User: What is the target, and where does the binder sit on it?

The target sequence is: MIKDLDKPSPSASKSRKDKLRFSMPSASTSKDKVMGSEEESETSIEESDVSGSEGDEMSWISWFCNLKGHEFFCEVDDDYIQDDFNLCGLSSQVRYYDYALDLILDIEPSHGDKLTNEQNELIEAAAEMLYGLIHARYILTSKGMSAMSEKYKNCDFGTCPRAYCHEQPCLPVGQSDIPQSSFVRIYCPKCEDIYLPRSRYQYSIDGAYFGTTFPHLFLMSYGHLKPQPASQKYVPRVFGFKVHKP

The starting nanobody is: EVQLLESGGGEVQPGGSLRLSCAASGFSIRDSIMSWYRQAPGKQREWVSTILPGDMTLYAESVKGRFTISRDNAKNTLYLQMSSLRAEDTAVYYCAKLLEDNGVNLNDVSFVQYWGQGTLVTVKP

Modelled complex:
Amino acid sequence: MIKDLDKPSPSASKSRKDKLRFSMPSASTSKDKVMGSEEESETSIEESDVSGSEGDEMSWISWFCNLKGHEFFCEVDDDYIQDDFNLCGLSSQVRYYDYALDLILDIEPSHGDKLTNEQNELIEAAAEMLYGLIHARYILTSKGMSAMSEKYKNCDFGTCPRAYCHEQPCLPVGQSDIPQSSFVRIYCPKCEDIYLPRSRYQYSIDGAYFGTTFPHLFLMSYGHLKPQPASQKYVPRVFGFKVHKP
Amino acid sequence: EVQLLESGGGEVQPGGSLRLSCAASGFSIRDSIMSWYRQAPGKQREWVSTILPGDMTLYAESVKGRFTISRDNAKNTLYLQMSSLRAEDTAVYYCAKLLEDNGVNLNDVSFVQYWGQGTLVTVKP
Repeated sequence: MIKDLDKPSPSASKSRKDKLRFSMPSASTSKDKVMGSEEESETSIEESDVSGSEGDEMSWISWFCNLKGHEFFCEVDDDYIQDDFNLCGLSSQVRYYDYALDLILDIEPSHGDKLTNEQNELIEAAAEMLYGLIHARYILTSKGMSAMSEKYKNCDFGTCPRAYCHEQPCLPVGQSDIPQSSFVRIYCPKCEDIYLPRSRYQYSIDGAYFGTTFPHLFLMSYGHLKPQPASQKYVPRVFGFKVHKP
Repeated sequence: EVQLLESGGGEVQPGGSLRLSCAASGFSIRDSIMSWYRQAPGKQREWVSTILPGDMTLYAESVKGRFTISRDNAKNTLYLQMSSLRAEDTAVYYCAKLLEDNGVNLNDVSFVQYWGQGTLVTVKP
């Protein structure tokens, strides 16, 4: 099985830690948070937005969702995340769960533990995974679907690459609900087919953060957004050769 | 002018290994979606593997764990390392350049922009 959410993707390297250090109240506290001073960033958005450190405090969630290539994510409400019922089972799936959850909620890690730069990198990766798994649950709620419907209307997920779909807005979908299995795809509700995302920056985004059922459930809830079927679906058959359609 | 030239095909016994090469010219493979397809006699051309910009790799279920796609950007060459070969892997293997930045369906050959000439791999029973 060759699948991995990473890696050497430069878009996931901008450091959220620099932002947190600026937002901390005292120097002694900020040392504990540490940050490790990696200077690398999580994604490309840090290259554009937070590199200046303009005194603007940005939540981890807002920062993460504004990274380059992260246009598919919506911002999950803090109230949703703070309800332990919504997070049932995730502590067994995510290494460094308590540290990751604190990071997502902008809570200072004052456990008295001094963390190495490598541990901070692992916690950052764990926070991304934890947020993605929370996100996959959240977008199936009424608030999450409402947020995703606004992104759909803005074509944040891209449009169908087929000419006969006339730039039909697509929906994000995973080919598996298991993390680190495959990256996100886009589903066209007009031709009912699945495509690679339109931007290479989305190749690093785990499909499990959206799940296998989201487009179906979304269109059931928002049936008025369902397009008419494509007037001309191509079934690729050429002289006895079957080309498997999606 | 774009050219894709495959090599490295041949005969091999079951369980054996081969490494296919595809020398590309007329464009840089570094930023391209590059793939291998194969066509067995009497069958449709099917997707085998893809390497994306940023070196993310994708594999058809039938070859996962046995085949490895890679590229050498300095040599502008795409590779397919094939291991644990089986009789059903017998096919002509084609190097392909797909349309860039458009969202593609890998199983739909209409998204292939350029094809190589193919190289035959025969796995003897």

Model: The target is casein kinase II subunit beta, the regulatory subunit of the kinase CK2. The site combines hydrophobic residues, including F183, Y195, L196 and Y203, with the charged R162, D193, R198 and R200. The nanobody meets it mainly through its CDR2 and CDR3 loops. Numbering runs sequentially along each chain, without an antibody scheme. All structures and binding changes here are computational predictions, not observations.

User: The first trial is M56I in CDR2, where methionine rests against target F183 and Y203. Would it be expected to raise or lower binding?

Model: Raise it, most likely. Isoleucine keeps both contacts, and its stiffer, branched side chain may fit those rings better. This variant becomes the incumbent, the best design so far and the basis for further substitutions.

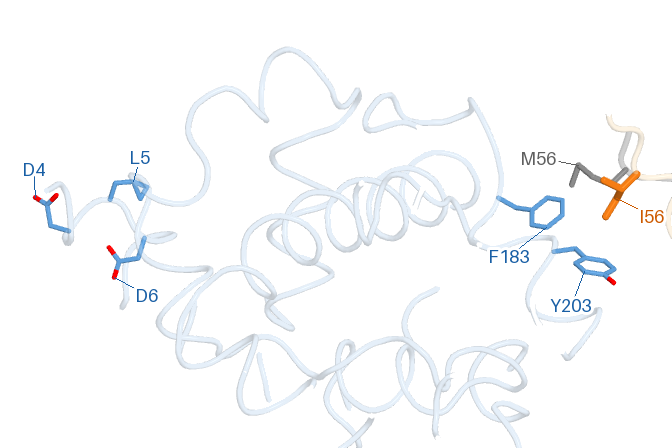
M56I beside target F183 and Y203, with the old side chain gray, the new one orange and target residues blue. Only one of the repeated predictions is pictured each time, with dashes for its possible hydrogen bonds; the discussion ignores those that don't recur across predictions.

User: In CDR3, N105 hydrogen-bonds to target D193 and the I194 backbone, and leans on Y195. Does N105Y weaken or strengthen binding?

Model: It weakens predicted binding greatly. Tyrosine still meets target Y195, but both hydrogen bonds disappear and the pose shifts, rearranging CDR2 contacts. A compact polar amide seems to suit this spot.

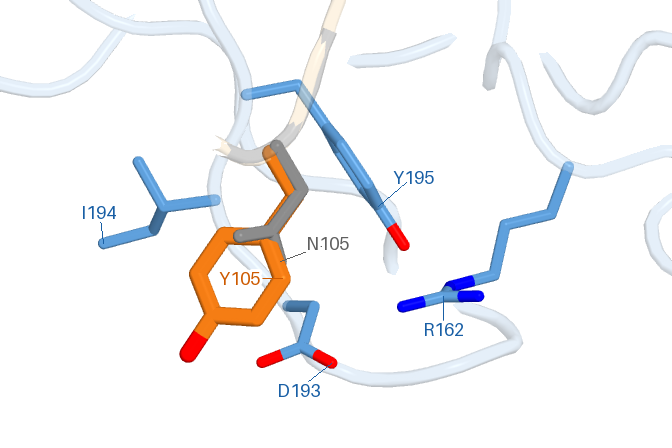
N105Y near target D193, I194 and Y195.

User: CDR3's G103 grazes target P161 and L196 through R198, while binder S110 grazes target R162. Would a G103I, S110Q variant outcompete the incumbent?

Model: No, it is predicted to lose badly, and no reliable pose emerges. The loop may need glycine's small size or flexibility, though either substitution could be responsible.

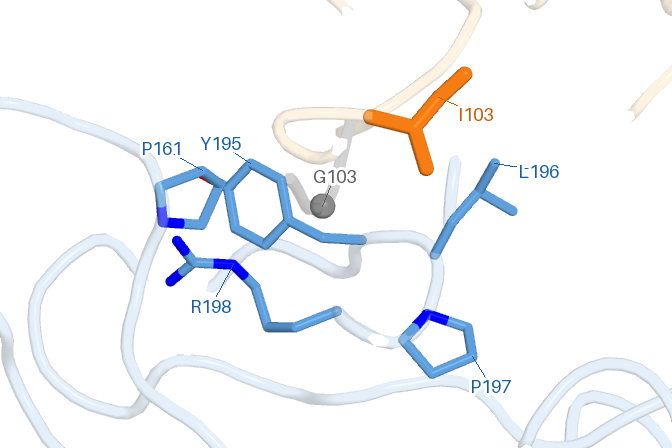
G103I among target P161, L196 and R198.

User: How's binding affected by G103R with N107F? The same glycine changes, along with a CDR3 asparagine that has no lasting target contact.

Model: Very negatively, by prediction. The binder cannot be placed with confidence. Arginine might crowd the site and repel nearby target arginines, but its effect is not isolated.

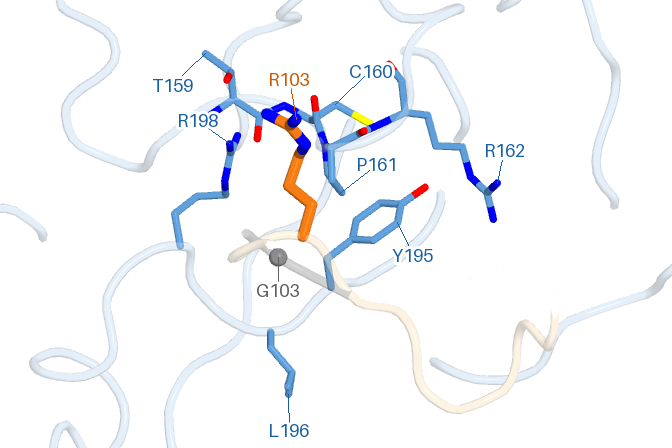
G103R near target P161, R162 and R198.

User: In CDR3, the N102 backbone hydrogen-bonds to target R198, and binder D108 forms a salt bridge with target R162. Would N102E with D108S raise or lower binding?

Model: Lower it, the prediction says. Binder E102 only brushes target P161, and the backbone bond is gone. Serine hydrogen-bonds to target R162, which may be a poor replacement for paired charges.

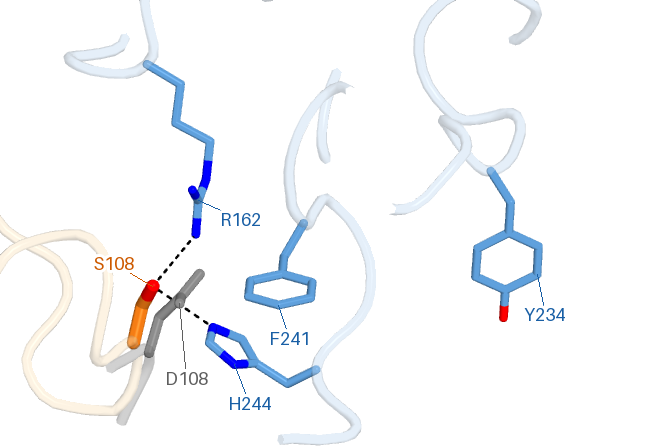
D108S beside target R162.

User: CDR3's L106 lightly touches target L196, while binder N107 has no steady partner. Does L106F with N107E weaken or strengthen binding?

Model: It weakens modelled binding. Phenylalanine settles against target L196 and glutamate finds no partner. The pose shifts, with binder L52 trading target F183 for L196 and binder I56 reaching target S204. Accommodating the ring may compromise the fit elsewhere.

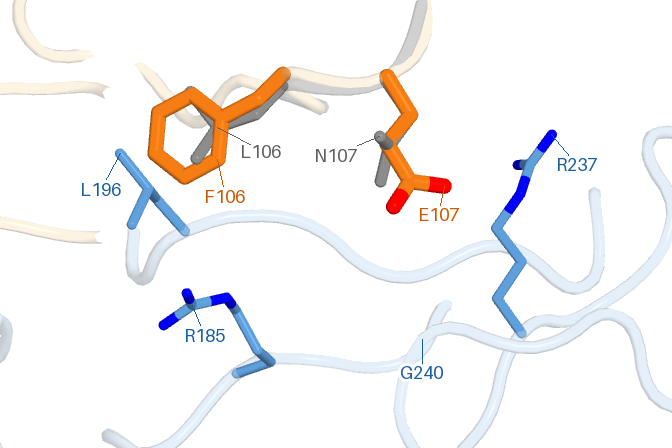
L106F and N107E with target R185, L196 and R237.

User: CDR3's V104 lies against target L196, and their backbones share a hydrogen bond. Would V104F with N102K, at the position bonded to target R198, outcompete the incumbent?

Model: No, it would be expected to lose. Phenylalanine keeps both interactions, but lysine only skims target R198. The pose shifts, bringing binder L52 and L106 against target L196. Extra bulk or charge repulsion could outweigh that packing.

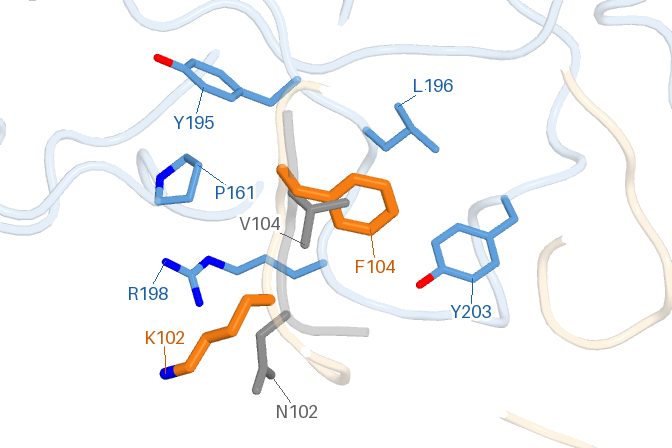
V104F and N102K near target L196 and R198.

User: How's binding affected by L106G, which removes the leucine lightly touching target L196?

Model: Very negatively in the model, which finds no dependable pose. That light contact hardly explains the loss, so perhaps glycine leaves CDR3 too flexible.

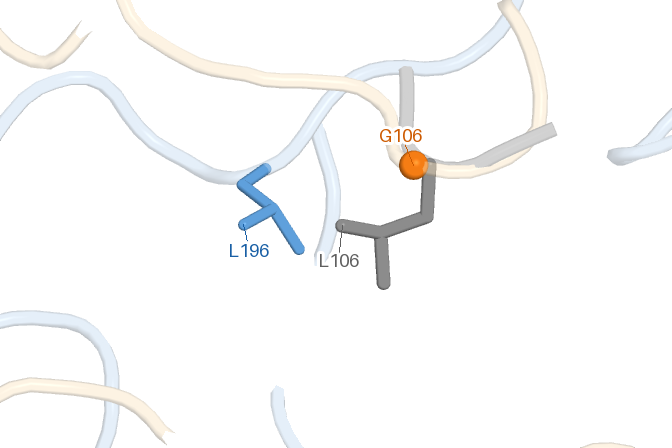
L106G beside target L196.

User: CDR3's L99 has no stable target contact, and the N102 backbone bonds to target R198. Would L99K with N102I be expected to raise or lower binding?

Model: Raise it, most likely, and both join M56I in the incumbent. Lysine has no steady partner, isoleucine merely grazes target P161 and R198, and binder L106 now rests on target L196. A better loop shape may offset the lost hydrogen bond, but neither substitution can take sole credit.

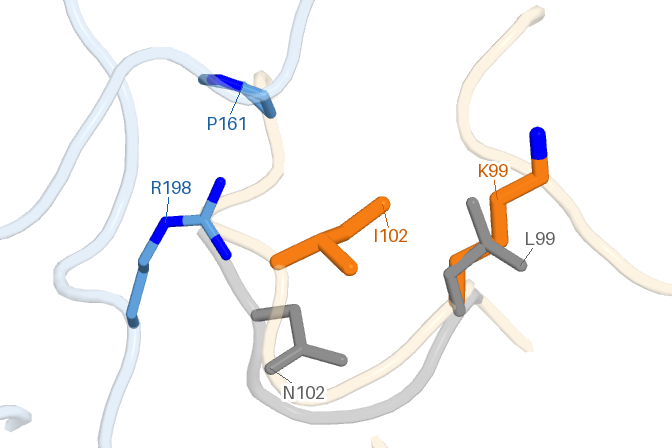
N102I and L99K with target P161 and R198.

User: Does I102L, replacing that isoleucine at the edge of target P161 and R198, weaken or strengthen binding?

Model: It weakens computed binding. Leucine makes the same faint contacts, yet the pose moves. Isoleucine branches closer to the backbone, which may help set the loop's shape.

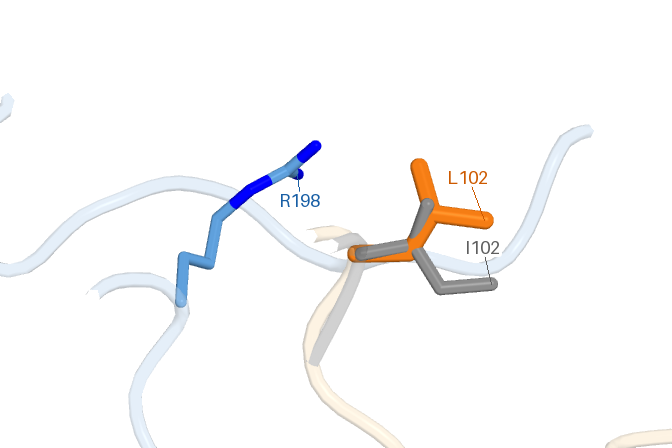
I102L beside target R198.

User: The incumbent has salt bridges from D31 in CDR1 to target R200, and from its D108 to target R162. Would a D31N, D108S variant outcompete it?

Model: No, it is predicted to lose. Asparagine scarcely reaches target R200, serine hydrogen-bonds to target R162, and the pose shifts. Giving up two charge pairs is the likely cost, though their shares are unknown.

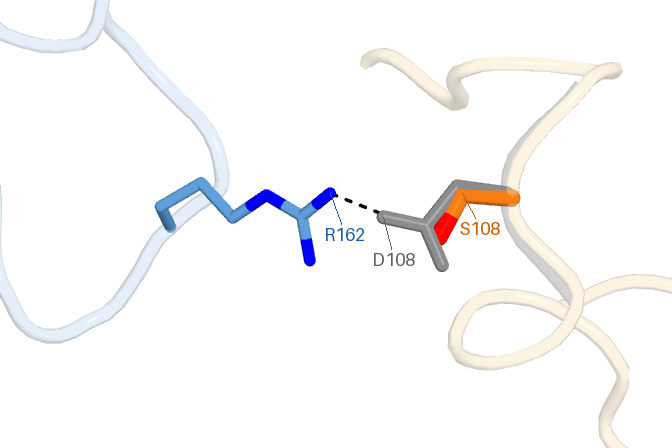
D108S next to target R162.

User: How's binding affected by D31N with D101K? The first aspartate pairs with target R200, and the second, in CDR3, just brushes target R198.

Model: Negatively, with a large predicted drop. The salt bridge fades to a slight contact, and lysine stays at the fringe of target R198. Removing two acids and adding a base probably suits this arginine-rich surface poorly.

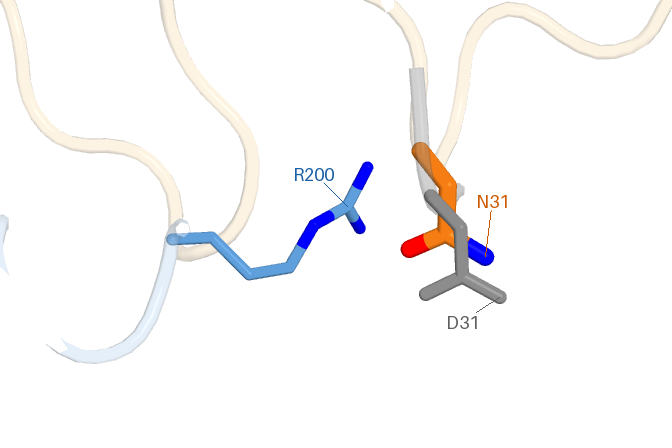
D31N beside target R200.

User: CDR2's L52 sits against target Y203. Would L52V raise or lower binding?

Model: Neither; predicted binding is about unchanged, and the incumbent stays. Valine also reaches target Y203, so a smaller hydrophobic side chain appears sufficient.

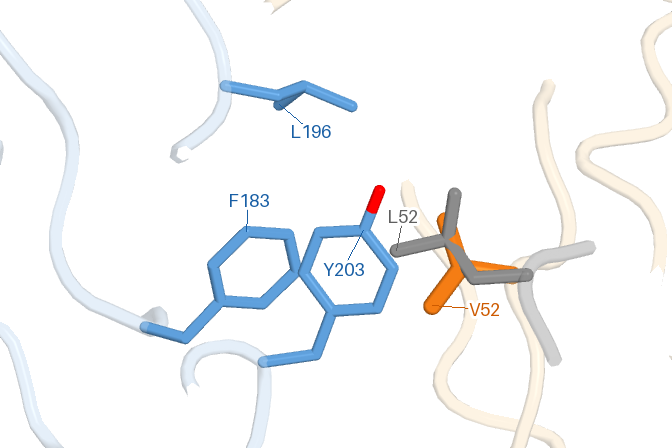
L52V with target F183, L196 and Y203.

User: Does D101N alone, at the aspartate brushing target R198, weaken or strengthen binding?

Model: It weakens modelled binding sharply, even though asparagine hydrogen-bonds to target R198 and lies against it. Binder L106 also loses its packing with target L196. The negative charge may matter more than direct contact, which would also fit the trial containing D101K.

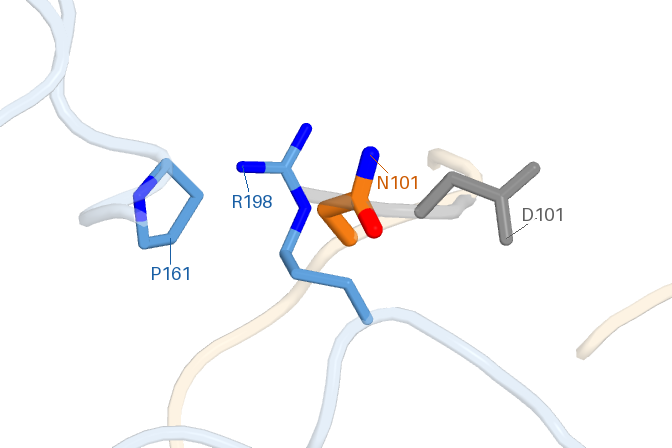
D101N near target P161 and R198.

User: Binder G103 skims target P161 and Y195 through R198, while binder V104 holds target L196 by backbone and side chain. Would a G103F, V104E variant outcompete the incumbent?

Model: No, it is expected to lose heavily, and its placement is uncertain. The ring may not fit, and glutamate would put a charge against a hydrophobic partner. Either could be to blame.

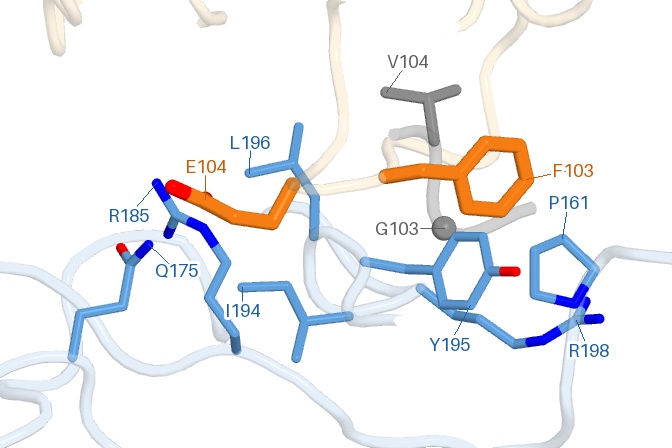
G103F and V104E near target P161, Y195 and L196.

User: How's binding affected by V104I alone, at that valine holding target L196?

Model: Very negatively, according to the prediction. Isoleucine still contacts target L196, but the backbone hydrogen bond is lost, the pose shifts, and binder L58 leaves target F183. Phenylalanine keeps that bond in its paired trial, so shape seems a likelier cause than size alone.

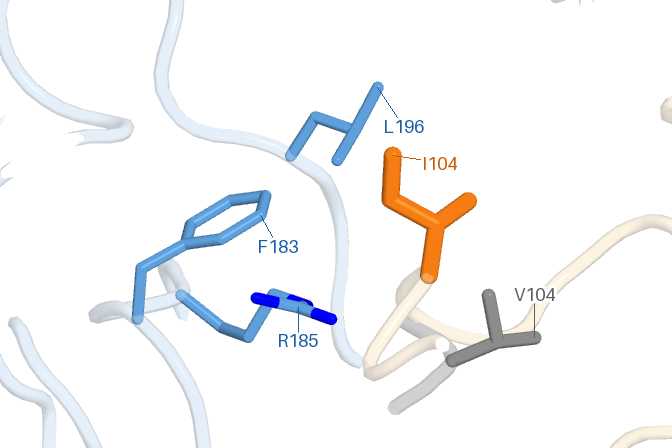
V104I with target F183, R185 and L196.

User: Would G103V with N105L raise or lower binding? They replace the glycine skimming the target and the asparagine bonded to target D193 and I194.

Model: Lower it greatly, in the model, leaving no trustworthy pose. Leucine's side chain cannot make those hydrogen bonds, and valine may crowd the loop, but the effects cannot be separated.

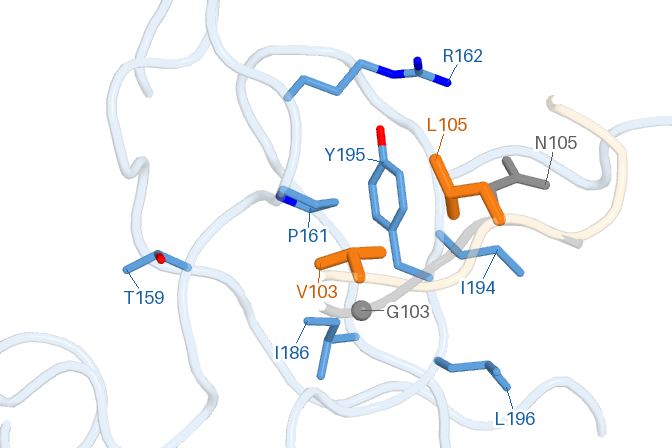
N105L and G103V near target P161, I194 and Y195.

User: Which design ranks highest overall?

Model: The one carrying M56I, L99K and N102I. Its predicted binding is far better than the starting design's, and its interface is modelled with confidence.

Its sequence is: EVQLLESGGGEVQPGGSLRLSCAASGFSIRDSIMSWYRQAPGKQREWVSTILPGDITLYAESVKGRFTISRDNAKNTLYLQMSSLRAEDTAVYYCAKLKEDIGVNLNDVSFVQYWGQGTLVTVKP

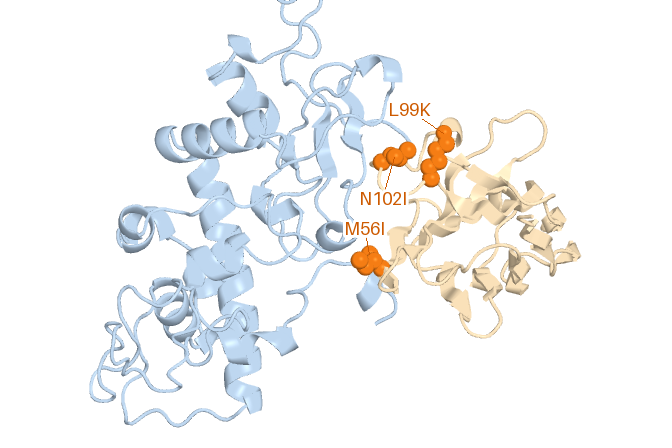
The whole final complex, with the target pale blue, the binder pale orange and side chains that differ from the start as orange spheres.

User: What does this target want from a binder?

Model: The predictions favor a CDR3 fitted closely along target D193 to L196. Binder V104 supplies a backbone hydrogen bond and, with L106, hydrophobic packing against target L196. The small amide of binder N105 bonds to target D193 and I194. Binder F111, never varied, lays its ring against target P161, R162 and Y195. Binder position 102 does better with isoleucine than leucine, and glycine looks safest at 103, although it is only ever replaced alongside another residue.

They also favor acids facing the arginines: binder D31 with target R200, binder D108 with target R162, and binder D101 near target R198. In CDR2, hydrophobic L52, P53, I56 and L58 cover the patch around target F183 and Y203, with valine tolerated at binder position 52. Binder T57 adds a backbone bond to target L5, and binder Y59 rests on target D6.

The changes to avoid, by these predictions, are neutralizing those acids, giving up the hydrogen bonds at binder positions 104 and 105, adding bulk at 103 and putting glycine at 106.